The target was the hemerythrin-like domain-containing protein from an unclassified Peniophora.

Target sequence: MAQAAPTSTFELLQWNMIRAHDGFKAGLESITTRLADPPKDDMLNFLGYCEAWAVALEHHHDSEELTVFPVLNVKMNFAQEAEQHKGVHAFVDNFLAVVRKGQQDPASVDLDELRRLVDEGRGPLITHMDEEVEHIEASKLKVAGFTAAELKTMFAATEHYAKNNGDPFLVVPFMRSHTPPEFKASFPALPWLLTAVAIPYVLAMRHRGYWKYSPYAMS

Starting binder: SLPGIAFAMRIIAEHYQALANGEFTDLTEEEKEKKMEEAREVYALLEKLIPSQIEYERRQRGR

Backbone model:
Amino acid sequence: MAQAAPTSTFELLQWNMIRAHDGFKAGLESITTRLADPPKDDMLNFLGYCEAWAVALEHHHDSEELTVFPVLNVKMNFAQEAEQHKGVHAFVDNFLAVVRKGQQDPASVDLDELRRLVDEGRGPLITHMDEEVEHIEASKLKVAGFTAAELKTMFAATEHYAKNNGDPFLVVPFMRSHTPPEFKASFPALPWLLTAVAIPYVLAMRHRGYWKYSPYAMS
Amino acid sequence: SLPGIAFAMRIIAEHYQALANGEFTDLTEEEKEKKMEEAREVYALLEKLIPSQIEYERRQRGR
């Protein structure tokens, strides 16, 4: 069943954040599952999937720091979330470094270090994602005094950032393949030519083997 | 892949041409113009990816 995005601009920030965070949580679960029994005959694709998760997560947090927190901090205080981001960036940077070293020589990948990093980073990451979602609920945005126009301007800035930053061959297919079918039409609503043509035949294709580890279809 | 980009750009160009030729009679003029602009934007996006894809495929062959 397709589910529409909320029509209220005040509800939309939290709704979008939940959709994105669920995708990163699903990626973390796929990585954790595979680290317990690594796909020895397909390690480059698995490590590429790990890279895509890490890059997309970092892009997500960079986008928040550049386009969301500066707006919200005018009337609220997201210093705690910004501090949590430092720990998450360190986790992701360390994880990505091990992944990229393994991509150079898959037989030598440090799987124990990847497991250790995930074991230590999971709790703080999930806590951050859940606390952030709670902090941006519609009632809190309204009590703080944000207007729909201010939030719409923020959404436009975030969209502009996404279009102009990050690796589209990793970030776009990752997010698309981690969005459940019921949310594919609404998170985000994209032009048909992008979803039916550019994503499946170009953006997802460069690293097509990576998405074998995704929970949902690319389309 | 470069063949994939070429295929995608051809599909988009054909869709744009169909819009320009009025082949979607159920669209208002405003809807038609919006869809033509979206087609141009996706086409431009793909065109900008060509140099990156050429370099990517060169690096894959050199490994």
């Amino acid at each position: 069943m397709a589910q529409a995005a909320p029509t209220s601009t005040f509800e939309l920030l939290q709704w979008n954040m939940i959709r994105a965070h669920d995708g990163f949580k699903a990626g973390l679960e796929s990585i954790t599952t595979r680290l317990a029994d690594p796909p020895k005959d397909d390690m480059l694709n698995f490590l590429g999937y790990c890279e895509a998760w890490a890059v997309a997560l970092e892009h997500h947090h960079d986008s928040e720091e550049l386009t969301v927190f500066p707006v919200l901090n005018v009337k609220m205080n997201f210093a705690q979330e910004a501090e949590q981001h430092k720990g998450v960036h360190a986790f992701v940077d360390n994880f990505l470094a091990v992944v990229r070293k393994g991509q150079q020589d898959p037989a030598s990948v440090d799987l124990d270090e990847l497991r250790r990093l995930v074991d230590e980073g999971r709790g703080p990451l999930i806590t951050h994602m859940d606390e952030e979602v709670e902090h941006i609920e519609a009632s809190k945005l309204k009590v703080a005094g944000f207007t729909a126009a201010e939030l719409k301007t923020m959404f436009a800035a975030t969209e502009h950032y996404a279009k102009n930053n990050g690796d589209p061959f990793l970030v776009v297919p990752f997010m698309r393949s981690h969005t459940p079918p019921e949310f594919k039409a609404s998170f985000p609503a994209l032009p048909w030519l992008l979803t039916a043509v550019a994503i499946p035949y170009v953006l997802a294709m460069r690293h097509r083997g990576y998405w074998k580890y995704s929970p949902y279809a690319m389309s | 892949s470069l063949p994939g980009i070429a295929f995608a750009m051809r599909i988009i160009a054909e869709h744009y041409q169909a819009l320009a030729n009025g082949e979607f009679t159920d669209l208002t003029e405003e809807e038609k113009e919006k869809k033509m602009e979206e087609a141009r934007e996706v086409y431009a996006l793909l065109e900008k990816l060509i140099p990156s894809q050429i370099e990517y495929e060169r690096r894959q062959r050199g490994r």

Nothing was measured in a lab: all structures and effects were computed predictions.

## Round 1: E38I, S52A

The starting binder served as the first template. On its second helix, E38 rested against target P191, and S52 grazed target F169 and R206. With E38I and S52A, predicted affinity fell sharply, and the template was kept. The mutant could not be placed reliably on the target. Both mutations removed a polar group, and either could have been responsible.

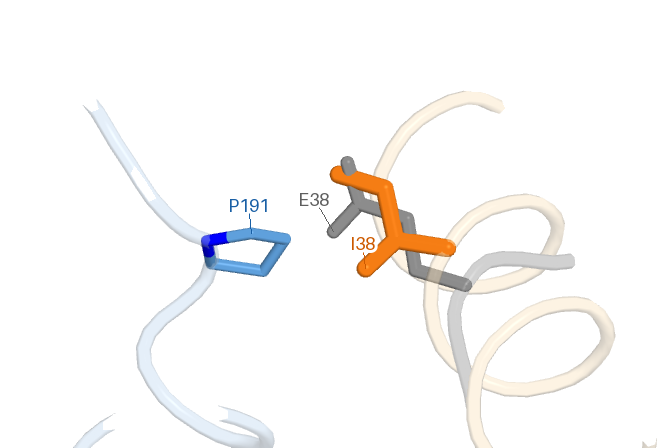
E38I beside target P191, with the old side chain in gray, the new one in orange and target residues in blue. Each close-up shows one of several predicted models, with close polar atoms joined by dashes; the text follows the consensus of the predictions, so the two can differ.

## Round 2: G4E, E38M, L46F

Binder G4, on helix 1, brushed target Y201 and V202. On helix 2, E38 met target P191, and L46 lay against target A198 and V202. The predicted effect of the three mutations was strongly negative, and they were dropped. No dependable binding geometry emerged. Crowding near target V202 by glutamate or phenylalanine was plausible, as was a cost for losing the acid at 38.

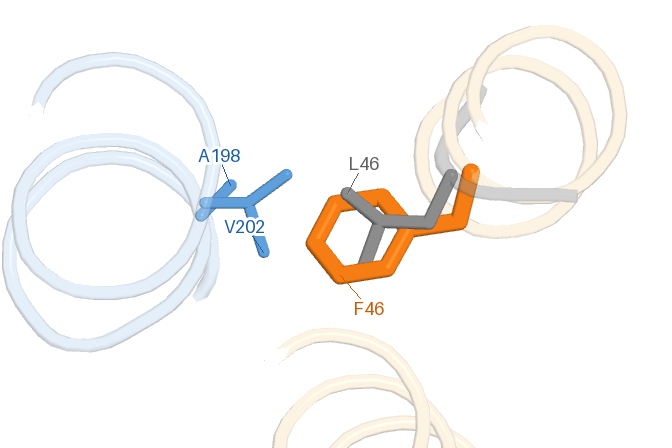
L46F with target A198 and V202.

## Round 3: F7I

F7, on binder helix 1, leaned on target Y201. Changing it to isoleucine was predicted to be harmless but brought no gain, so the template kept F7. I7 had no persistent partner on the target, which suggested that the contact between the two aromatic residues contributed little.

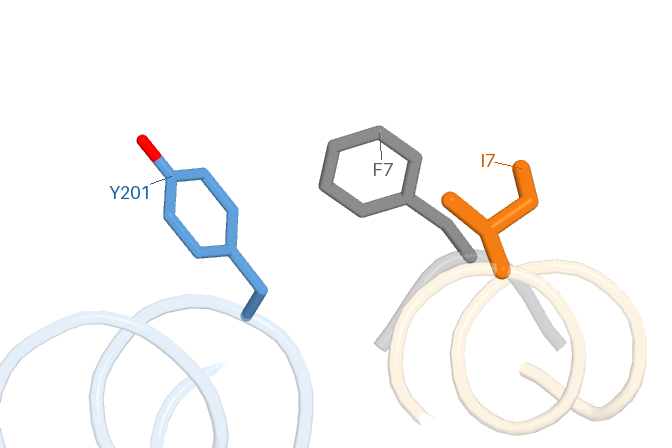
F7I next to target Y201.

## Round 4: A8L

The methyl group of binder A8, on helix 1, just reached target V197 and V202. Leucine here was predicted to destabilize the complex severely, and A8 stayed. The mutant's position on the target was uncertain. Alanine's light contact probably reflected a tight space between helices, with too little room for leucine.

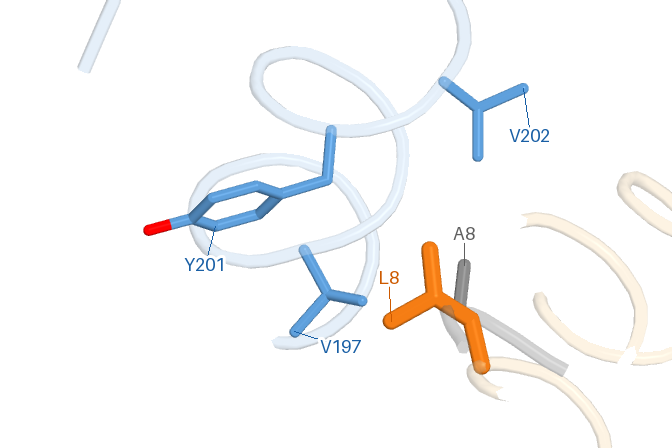
A8L with target V197, Y201 and V202.

## Round 5: I11Y

Binder I11, on helix 1, sat against target V197. Predicted affinity rose with tyrosine, and I11Y entered the template. Y11 kept the V197 contact and also reached target W192 and L193. The broad ring probably covered more of this hydrophobic helical surface than isoleucine could.

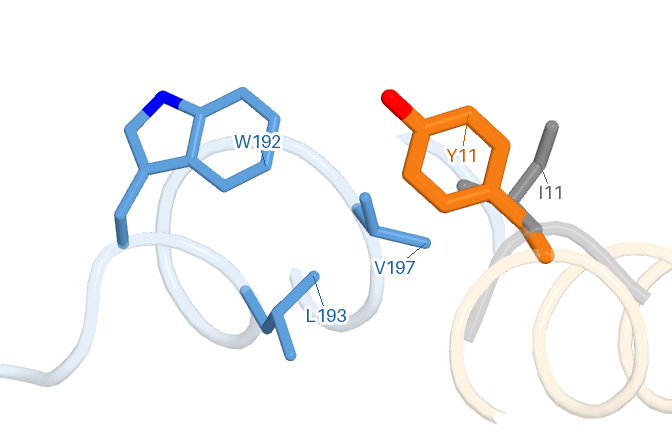
I11Y with target W192, L193 and V197.

## Round 6: Q53M, Y56R

Both positions on binder helix 2 engaged target R206, Q53 through a hydrogen bond and Y56 through packing. Predicted affinity was much lower for the double mutant, which was discarded. M53 touched target F169 but made no hydrogen bond to R206, and binder S52 lost its own bond to that arginine. R56 still lay against R206, bringing two positive charges together. Repulsion and lost hydrogen bonds were both likely costs, though their shares could not be separated.

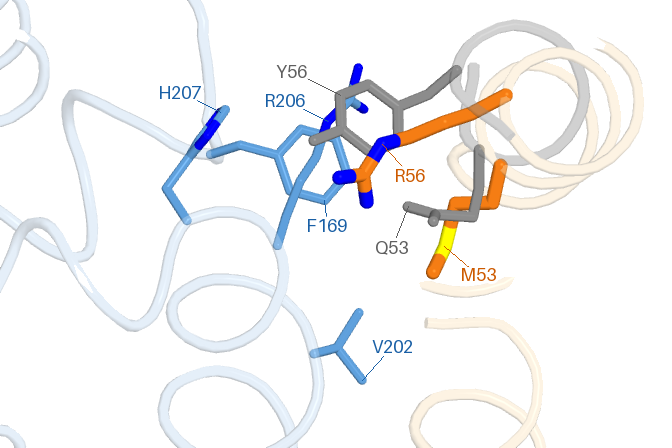
Y56R and Q53M among target F169, V202, R206 and H207.

## Round 7: I12T

I12, on binder helix 1, packed against target L193. Threonine left predicted affinity about level, and the template did not change. T12 only skimmed L193, while binder H15 picked up target W192 and binder Y56 picked up target H207. Either the isoleucine contact mattered little or these additions made up for it.

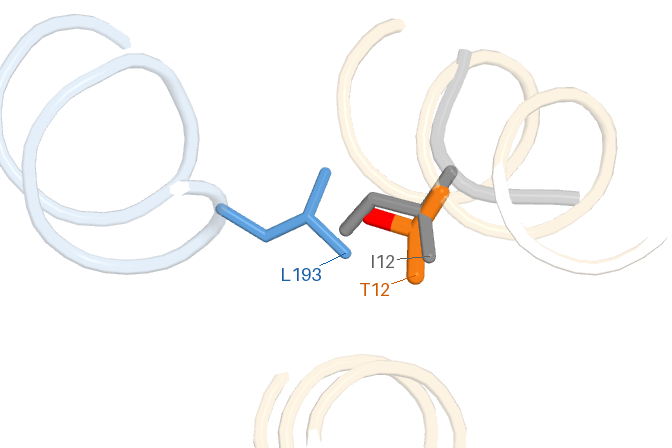
I12T beside target L193.

## Round 8: H15R, E38D, L46V

Binder H15, on helix 1, contacted target L193, while E38 met target P191 and L46 met target A198 and V202. Together the mutations had a neutral predicted effect and were not adopted. R15 lay along target W192 and L193, D38 stayed on P191, and V46 made only glancing contact with A198 and V202. A shorter acid at 38 and a smaller hydrophobic residue at 46 seemed tolerable, although gains and losses could have cancelled.

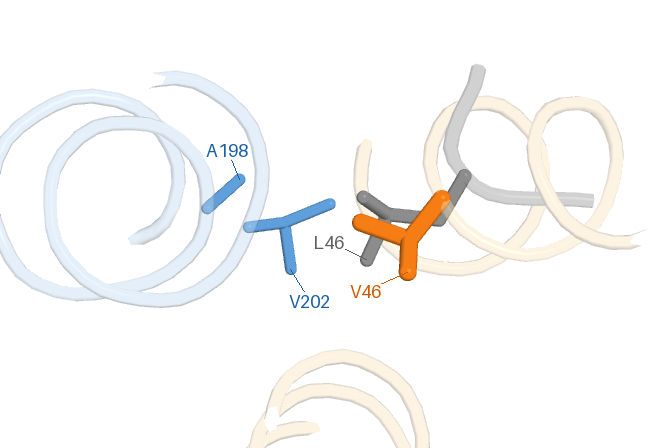
L46V with target A198 and V202.

## Round 9: I5L, R63Q

Binder I5, on helix 1, rested on target V202. R63, in the loop at the binder's end, had no lasting target contact. The pair was predicted to be helpful, and both mutations joined the template. L5 still met V202, Q63 remained off the interface, and binder I12 gained contact with target V197. Leucine's different branching may have let helix 1 settle better, but the contacts did not establish which mutation mattered.

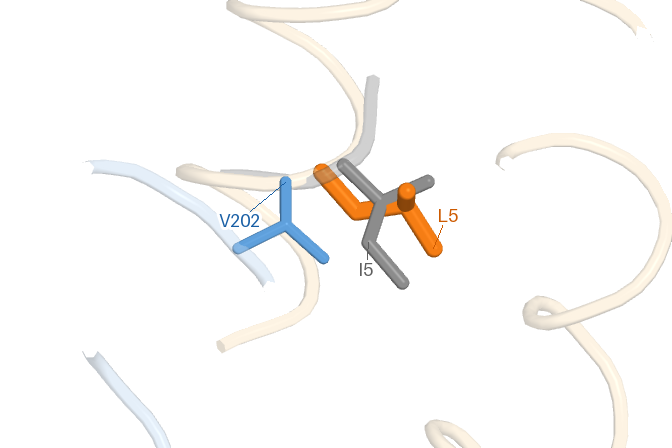
I5L next to target V202.

## Round 10: A8L, L46I

Binder A8 lightly touched target V197 and V202, and binder L46 pressed on target A198 and V202. Predicted affinity fell steeply on mutating both, so the template stood. No trustworthy arrangement of the complex was found. A8L alone had done the same in round 4, making it the likely cause and leaving the effect of L46I unknown.

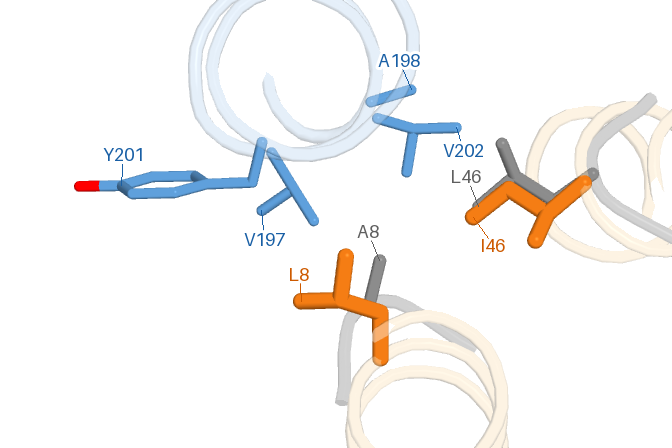
A8L and L46I with target V197, A198, Y201 and V202.

## Round 11: Y11F

Binder Y11 spanned target W192, L193 and V197. Removing its hydroxyl was predicted to be harmless, without benefit, and the template retained tyrosine. F11 covered the same residues, although binder F7 lost contact with target Y201. The ring therefore appeared to be the useful part of Y11.

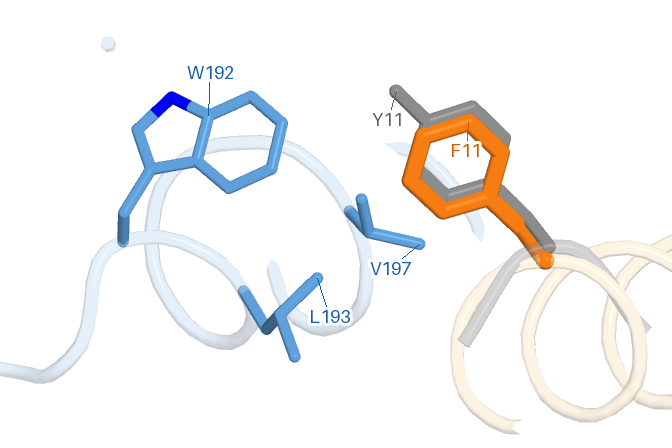
Y11F with target W192, L193 and V197.

## Round 12: A39V, L46W

On binder helix 2, A39 grazed target L193, and L46 sat against target A198 and V202. Enlarging both was predicted to be very harmful, and neither mutation was kept. The binder had no well-defined placement. Either side chain could have been too bulky to fit against the target's helical surface.

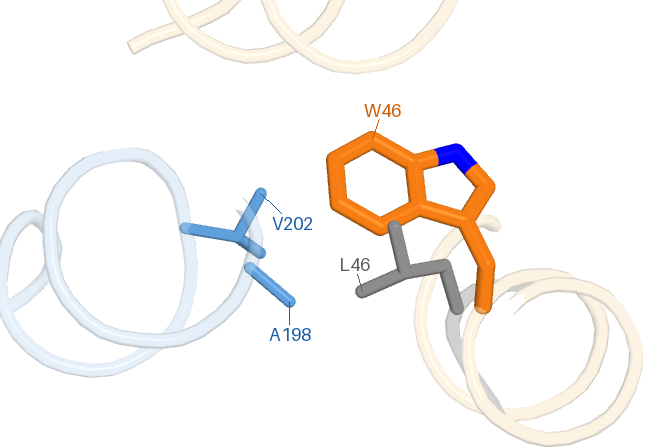
L46W beside target A198 and V202.

## Round 13: L45F, K48L, Q53Y

Along binder helix 2, L45 brushed target L194, K48 had no regular target partner, and Q53 hydrogen-bonded to target R206. The predicted effect was strongly negative, leaving the template as it was. F45 reached target L203, Y53 reached target F169, and L48 stayed unengaged. The hydrogen bonds from binder positions 52 and 53 to R206 disappeared, as did binder F7's contact with target Y201. As in round 6, added hydrophobic contact seemed a poor trade for R206's polar partners, though no mutation was isolated.

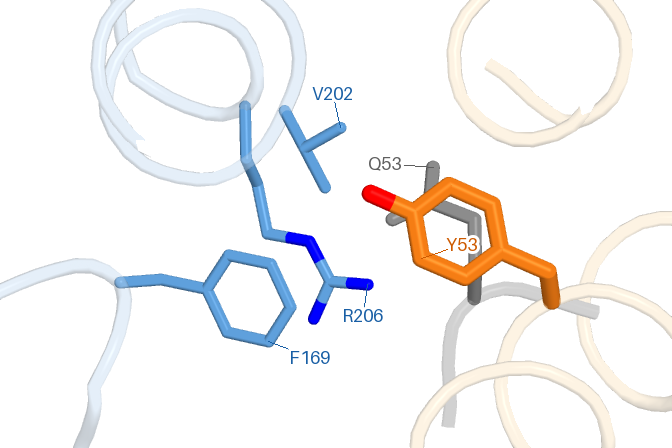
Q53Y with target F169, V202 and R206.

## Round 14: M9K, I12T, Q53E

Binder M9, on helix 1, made no consistent target contact. I12 met target L193 and V197, and Q53 hydrogen-bonded to target R206. The combination was predicted to stabilize the complex, and all three mutations passed into the template.

E53 formed a salt bridge with R206 and packed against target F169. K9 stayed off the interface, and T12 touched L193 and V197 only lightly. Binder H15 gained target W192 and binder L49 gained target L203, while binder L46 lost target A198. Pairing a negative charge with the arginine was the most plausible benefit, since I12T had been neutral earlier, but Q53E was never tested alone.

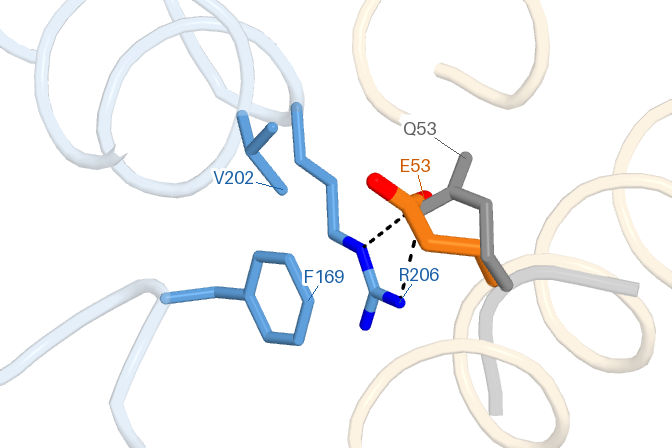
Q53E with target F169, V202 and R206.

## Round 15: Y11F, E53D

Binder Y11 covered target W192, L193 and V197, while E53 engaged target F169 and R206. With these two conservative mutations, predicted affinity was much lower, and the template was retained. F11 kept the ring's contacts. D53 kept the salt bridge but no longer reached F169. Because Y11F alone had been neutral on an earlier template, the shorter acid was the likelier cause, suggesting that position 53 needed length as well as polarity.

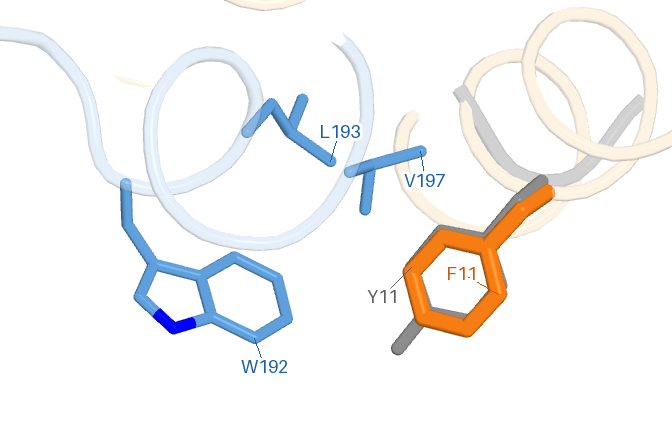
Y11F beside target W192, L193 and V197.

## Round 16: L45M

Binder L45, on helix 2, made slight contact with target L194. Predicted affinity was essentially unchanged with methionine, and leucine stayed. M45 skimmed target L194 and A198, while binder L49 lost contact with target L203. Position 45 appeared peripheral enough to accept either of these similarly sized side chains.

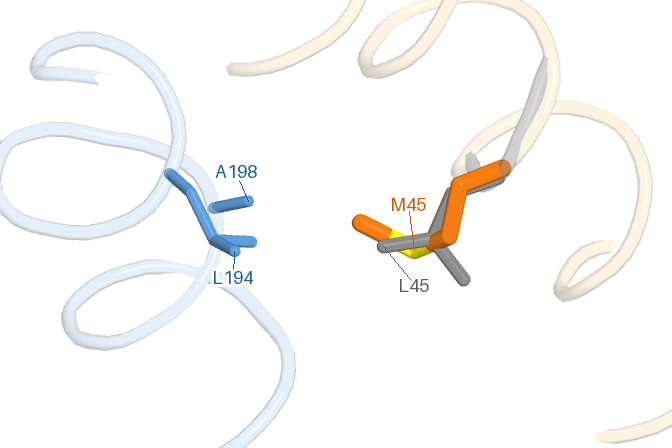
L45M with target L194 and A198.

## The final design

The best design was the template from round 14, carrying I5L, M9K, I11Y, I12T, Q53E and R63Q. Its predicted affinity was much higher than the starting binder's, and its interface was modelled with confidence.

Final binder: SLPGLAFAKRYTAEHYQALANGEFTDLTEEEKEKKMEEAREVYALLEKLIPSEIEYERRQRGQ

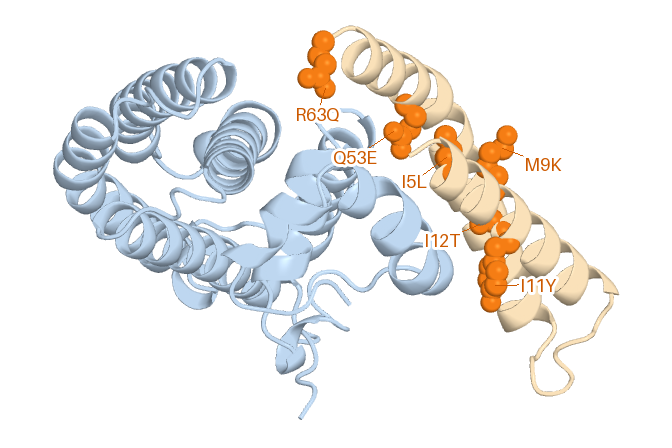
The whole final complex, with the target in pale blue, the binder in pale orange and the side chains that differ from the start as orange spheres.

## What the predictions favored

The predictions favored a binder that covered the target's hydrophobic stretch from P191 to L203 and gave target R206 polar partners. On binder helix 1, the clearest preference was an aromatic ring at 11, tyrosine or phenylalanine, across target W192, L193 and V197. Binder L5 on target V202 and binder H15 on target W192 and L193 flanked it. Positions 7 and 12 tolerated smaller residues, whereas position 8 strongly favored alanine over leucine.

On binder helix 2, aliphatic residues supplied the packing: V42 on target L193 and L194, L46 on target V202, and L49 on target F169 and L203. Of these, only 46 was varied. Binder S52, E53 and Y56 surrounded target R206 with hydrogen bonds, a salt bridge and an aromatic ring, and glutamate was long enough to reach target F169 too.

The best-supported thing to avoid was bulk at binder position 8. The other warnings came only from combined mutations: large aromatics at 46, hydrophobic replacements for the acid at 38, loss of the S52 hydroxyl, a hydrophobic or shortened side chain at 53, and a positive charge at 56 beside target R206.